The target is the ferredoxin component of 3-phenylpropionate/trans-cinnamate dioxygenase from Marinagarivorans, or possibly one domain of it.

Target sequence: MAFYALAKTNELTEGFKRSIKLPSIAVLIFVHENELYIIEDRCPHMDIPLVTGTLEASGDEGAIRCRAHGIAFNLATGKAEGMWADTLNCLNAFVPVYRDYTVGIDIDDADEDRE

Starting design, a 94-residue minibinder: QRPLSKAERQDESLVQLFQPREGFLRLFRKAAREEGVSIRELRRMARNDRDKEVIRIIRRIARKLEKRVSPKEADLARVVRLNARRFVKILRRQ

This is the structural model for those sequences.
Amino acid sequence: MAFYALAKTNELTEGFKRSIKLPSIAVLIFVHENELYIIEDRCPHMDIPLVTGTLEASGDEGAIRCRAHGIAFNLATGKAEGMWADTLNCLNAFVPVYRDYTVGIDIDDADEDRE
Amino acid sequence: QRPLSKAERQDESLVQLFQPREGFLRLFRKAAREEGVSIRELRRMARNDRDKEVIRIIRRIARKLEKRVSPKEADLARVVRLNARRFVKILRRQ
């Protein structure tokens, strides 16, 4: 288990967005419609970085749309929207960890794929 | 005793904000009372599929606190506001 700091809490204003390369994965941390999200910076379709995508409203839940093929993913469930829902994996989402004015994630190298 | 899951361990940083001995909880509870609601009522609402209402109330309370408390407590209020959906899930579990 290792903690990776991603941002200071005072940076987390509406529209904040940052892609960070960690040793095994890239993560995208962002604020959209008053909520903080941390996901793997990789579209489940073709592994395109989601940082280049578009953040959209989707009812009360929001969505992120991949730039390459226009596939949107619901931010509350991680599921692809529309016809892609049954064929694509969900977004790989992380729970924020807060330490002393800092937000980050814990990554468990031995147990990453069993969540 | 079973070990905590990865998700349970990661939620702990947010759960700590609402420990009885934490000064922030006292401030949050006072501000909630000013909005006409208790933490017990928020939990009841979360358990009855009223998530959107709870989210709005949590954000409103937190936003008020950000403007009127010390820098340390304002930071904690910001954390609560930005994680309101996650706090609804925590309330429902307890």

The target's site includes Thr9 and Asn10 in a helix, Leu12 in a loop, the stretch from Val31 to Tyr37, the loop around Asp60, and the stretch from Ala93 to Tyr101. Binder helices 1, 4 and 5 face it. All structures and outcomes here come from a structure prediction model, and real binding may differ. Each step is compared with the reference, the best design up to that point.

## Step 1: Position 48

Q: What does Asn48→Glu do in binder helix 3?

A: It ranks better and becomes the reference. Neither side chain holds a steady target contact. Glutamate suits helices better than asparagine, so the benefit may come through the binder's fold; the contacts do not settle it.

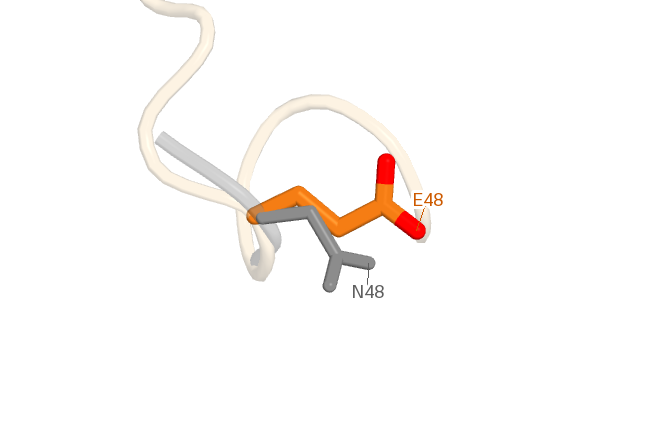
Asn48→Glu, old side chain gray and new orange, with the old binder laid onto the new pose; target residues, blue in these close-ups, are too distant to appear. Throughout, dashed lines are the polar contacts of just the one model drawn; some don't hold up in repeat predictions, and the text doesn't count them.

## Step 2: Positions 6, 49 and 83

Q: How do Lys6→Ala, Asp49→Gly and Asn83→His fare together?

A: The combination ranks worse and is dropped. Position 6 only grazes the target, and loop position 49 has no steady contact. In helix 5, His83 keeps asparagine's hydrogen bond and packing with target Tyr98 and adds target Leu36 and Pro96. However, the pose shifts and helix 1 loses contacts. No single replacement can be blamed.

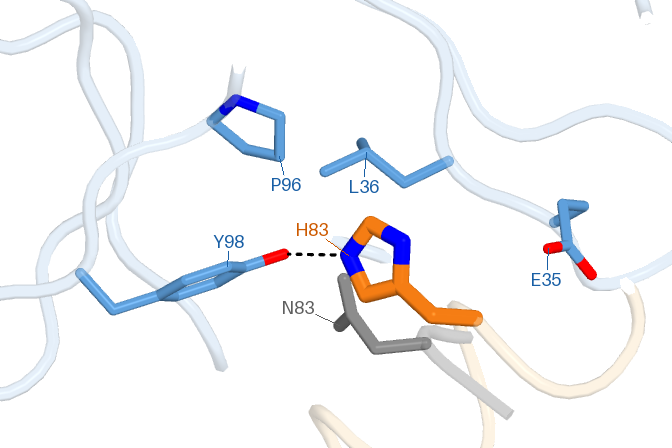
Asn83→His with target Glu35, Leu36, Pro96 and Tyr98.

## Step 3: Positions 6, 16 and 18

Q: What follows from Lys6→Ala, Gln16→Lys and Phe18→Ile in helix 1?

A: The set is predicted to be helpful, and all three enter the reference. Lys6 brushed target Met1, but none of the new residues makes steady contact, so the interface offers no clear explanation.

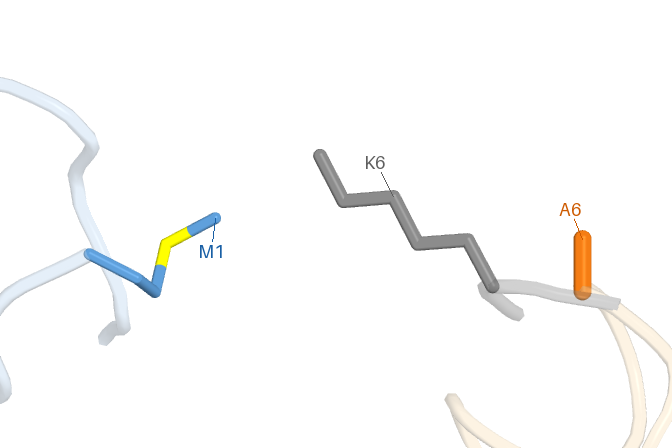
Lys6→Ala with target Met1.

## Step 4: Positions 61, 77 and 82

Q: What about Ile61→Leu, Ala77→Leu and Leu82→Ile?

A: This design ranks far lower. Positions 61 and 77 have no steady target contact. Binder Leu82 packs against target Leu12, Val31, Asn34 and Glu35 and shares a backbone hydrogen bond with Leu36. Ile82 loses Val31, Glu35 and that bond. Its branching near the backbone may fit poorly, though the other replacements could contribute.

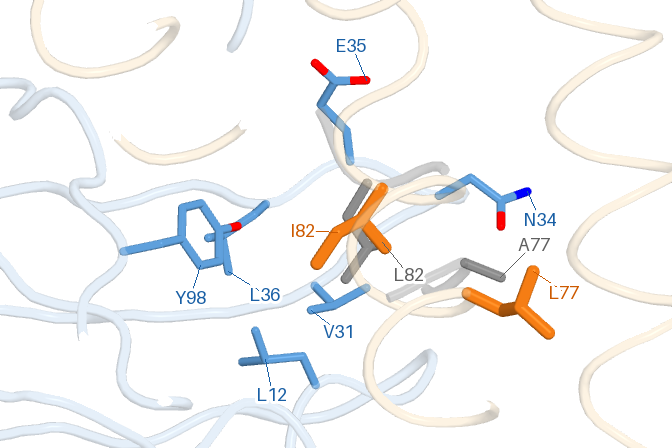
Leu82→Ile and Ala77→Leu with target Leu12, Val31, Asn34, Glu35, Leu36 and Tyr98.

## Step 5: Position 76

Q: How does Leu76→Tyr affect helix 5?

A: It is computed to be strongly unfavorable. Leucine rests against target Tyr101, whereas tyrosine meets target Tyr98. The pose shifts and binder Ser13 loses its contacts with target Val97 and Tyr98, suggesting that the larger ring is hard to accommodate.

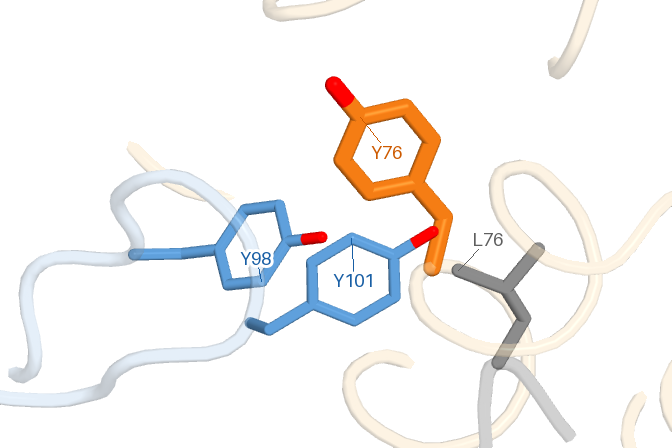
Leu76→Tyr with target Tyr98 and Tyr101.

## Step 6: Position 86

Q: Does Arg86→Lys, which keeps the charge, matter?

A: The lysine design is inferior by the score. Arginine packs against target Pro96 and hydrogen-bonds to its backbone. In a shifted pose, lysine instead bonds to target Glu35 and Leu36. Its new salt bridge with Glu35 apparently does not make up for what is lost.

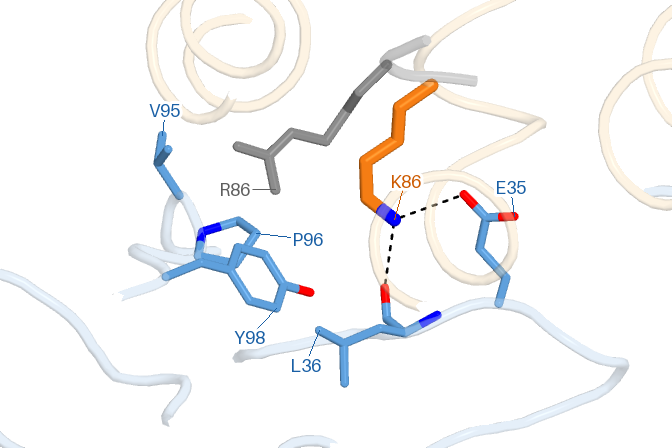
Arg86→Lys with target Glu35, Leu36, Val95, Pro96 and Tyr98.

## Step 7: Position 81

Q: What happens with Arg81→His?

A: It ranks much worse. Both residues touch target Asn34, but only arginine hydrogen-bonds to it, and the pose moves. Histidine may be too short to preserve the arrangement.

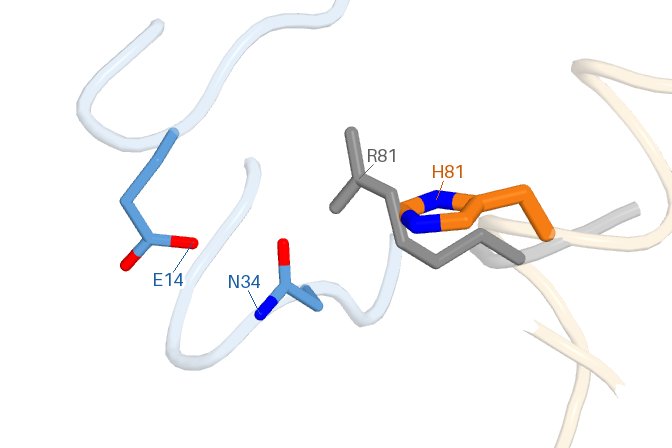
Arg81→His with target Glu14 and Asn34.

## Step 8: Position 59

Q: What is the effect of Arg59→Asp in helix 4?

A: The prediction is that it is very harmful. Arginine forms a salt bridge with target Glu35, packs on Asn34 and bonds to its backbone. Aspartate manages only a hydrogen bond to Asn34, and the pose shifts. A negative charge is probably unwelcome near target Glu33 and Glu35.

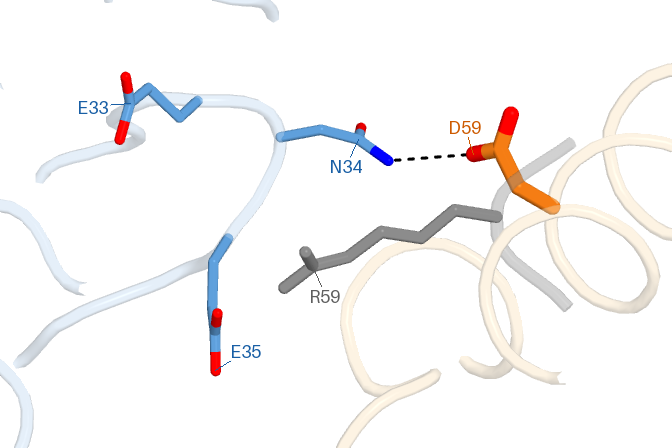
Arg59→Asp with target Glu33, Asn34 and Glu35.

## Step 9: Position 17

Q: How does Leu17→Phe in helix 1 compare?

A: It is predicted to be harmless, ranking about level, so leucine stays. Phenylalanine keeps the packing on target Tyr98 and Asp100 and adds Tyr101, while other contacts come and go. Extra contact need not improve a design.

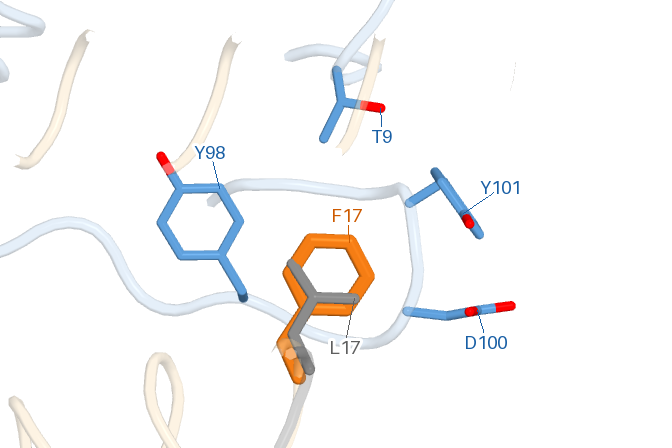
Leu17→Phe with target Thr9, Tyr98, Asp100 and Tyr101.

## Step 10: Position 83

Q: What does Asn83→Pro do?

A: It ranks far worse, and the model cannot place the binder with confidence. Proline cannot supply asparagine's hydrogen bond to target Tyr98. Its rigid ring may also distort the backbone beside binder Leu82.

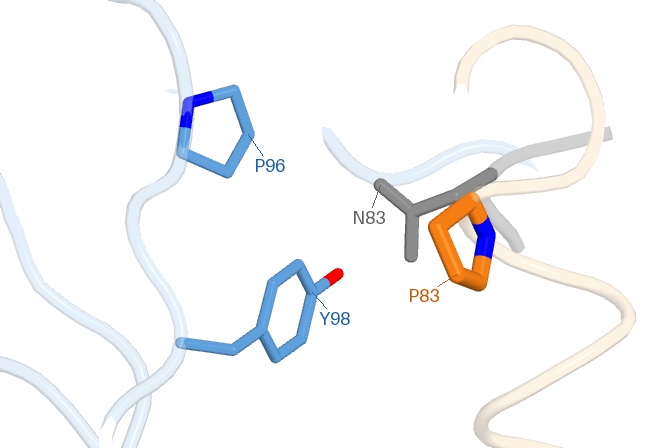
Asn83→Pro with target Pro96 and Tyr98.

## Step 11: Position 78

Q: And Arg78→Trp?

A: This is computed to be highly unfavorable. Arginine lies against target Leu12; with tryptophan, no reliable pose emerges. A broad, rigid ring may not fit where a flexible chain does, but that explanation is tentative.

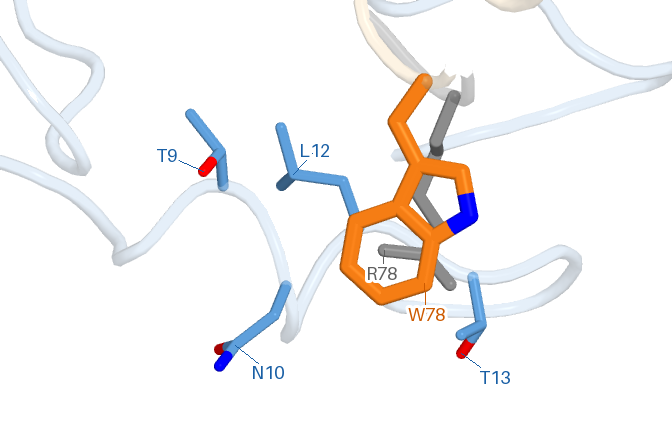
Arg78→Trp with target Thr9, Asn10, Leu12 and Thr13.

## Step 12: Position 83

Q: How does Asn83→His fare alone?

A: It ranks higher and joins the reference. Histidine retains the hydrogen bond and packing with target Tyr98 while reaching target Leu36 and Pro96. A polar ring seems to serve both needs here. Binder Ser13 loses its contacts with target Val97 and Tyr98, so these are evidently dispensable. Since Lys6→Ala is also present, Asp49→Gly becomes the suspect in step 2, although the backgrounds differ.

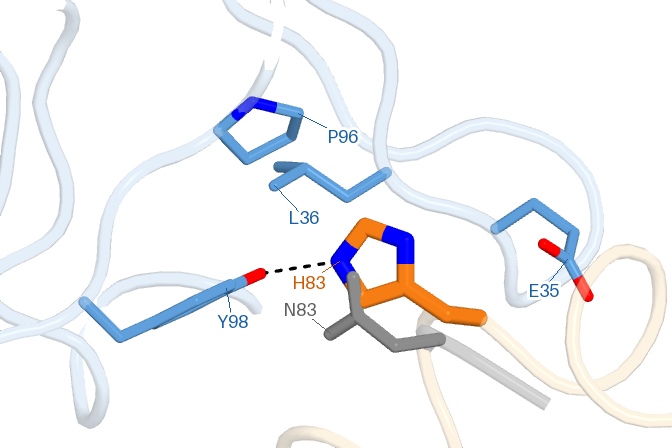
Asn83→His with target Glu35, Leu36, Pro96 and Tyr98.

## Step 13: Positions 13, 72 and 75

Q: What comes of Ser13→Gln, Lys72→His and Asp75→Asn?

A: Together they rank lower. Gln13 packs on target Val95, which serine only brushed, and position 72 still just grazes target Tyr101. Asn75 keeps aspartate's hydrogen bond to target Thr9 and packing on Tyr101, but trades packing on Thr9 for a bond to the target's Asp100 backbone. These modest changes reveal no clear cause.

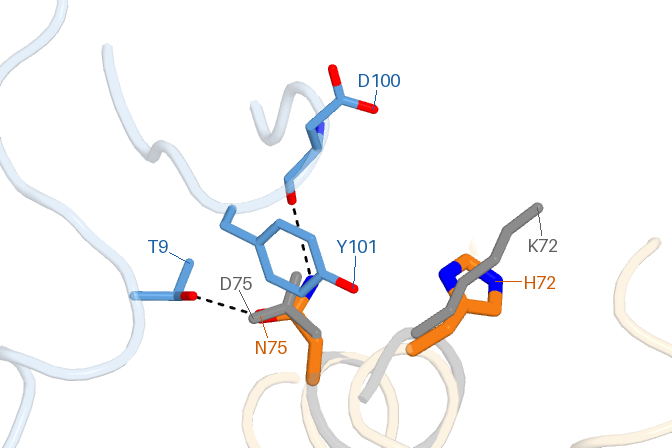
Asp75→Asn and Lys72→His with target Thr9, Asp100 and Tyr101.

## Step 14: Positions 79, 81 and 82

Q: How do Val79→Ile, Arg81→Lys and Leu82→Ala perform?

A: By the score, the result is far inferior. Ile79 adds target Thr9 to its Tyr98 contact, and Lys81 packs on target Asn34, which arginine now only skims. Ala82 loses leucine's packing on target Leu12 and Val31 and the backbone bond with Leu36, and the pose shifts. As in step 4, position 82 is the likeliest cause, though it is not isolated.

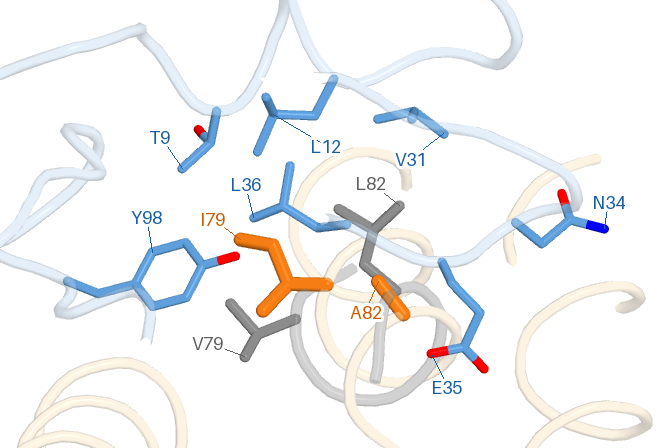
Leu82→Ala and Val79→Ile with target Thr9, Leu12, Val31, Asn34, Glu35, Leu36 and Tyr98.

## Step 15: Position 75

Q: What does Asp75→Tyr bring?

A: It is predicted to be very harmful. Tyrosine packs against target Thr9, Tyr98 and Tyr101 but gives up aspartate's hydrogen bond to Thr9. This spot seems to prefer a small polar group to added bulk.

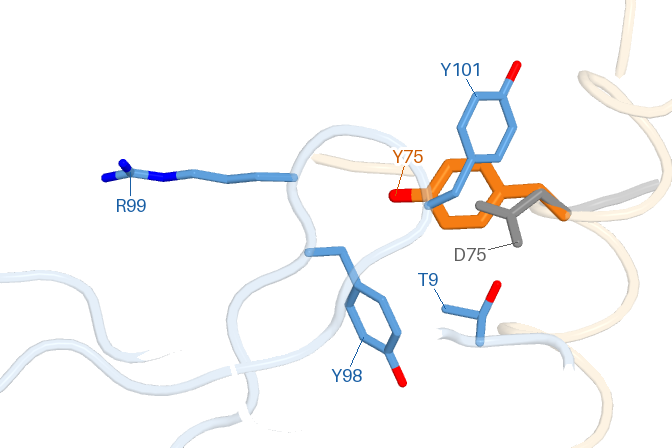
Asp75→Tyr with target Thr9, Tyr98, Arg99 and Tyr101.

## Step 16: Position 6

Q: What changes with Ala6→Val?

A: The ranking is essentially unchanged, and alanine stays. Valine packs on target Ala93, where alanine only brushes Ala93 and Val95. This peripheral contact appears to count for little.

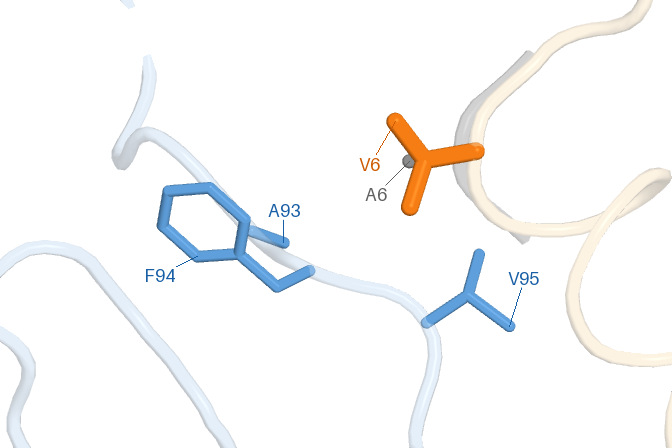
Ala6→Val with target Ala93, Phe94 and Val95.

## The resulting design

The best design is the reference from step 12, carrying Lys6→Ala, Gln16→Lys, Phe18→Ile, Asn48→Glu and Asn83→His. It ranks far better than the start, with a confidently predicted interface.

Final sequence: QRPLSAAERQDESLVKLIQPREGFLRLFRKAAREEGVSIRELRRMAREDRDKEVIRIIRRIARKLEKRVSPKEADLARVVRLHARRFVKILRRQ

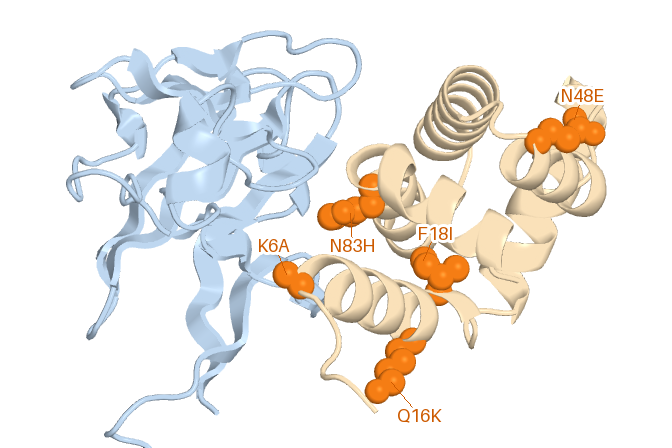
The final complex, target pale blue and binder pale orange, with side chains that differ from the start as orange spheres.

## What this target wants

The predictions favor an interface centered on binder helix 5. Leucine at 82 covers target Leu12 and Val31 and pairs its backbone with Leu36, while the backbones of binder Ala84 and Arg85 bond to target Glu35. Histidine at 83 combines packing with a hydrogen bond to target Tyr98, which binder Val79 and Leu17 also touch. Aspartate at 75 supplies a compact partner for target Thr9.

Around this core, the predictions favor positive charges facing the target's acidic residues: Arg59 opposite Glu35 and Lys52 opposite Asp60, although the latter is never varied. Arginine also outranks the alternatives tried at 78, 81 and 86.

They disfavor bulky aromatics at 75, 76 and 78, proline at 83, aspartate at 59, and probably alanine or isoleucine at 82. Larger side chains at 6 and 17 add contacts without predicted benefit, while replacements away from the interface can still improve the ranking.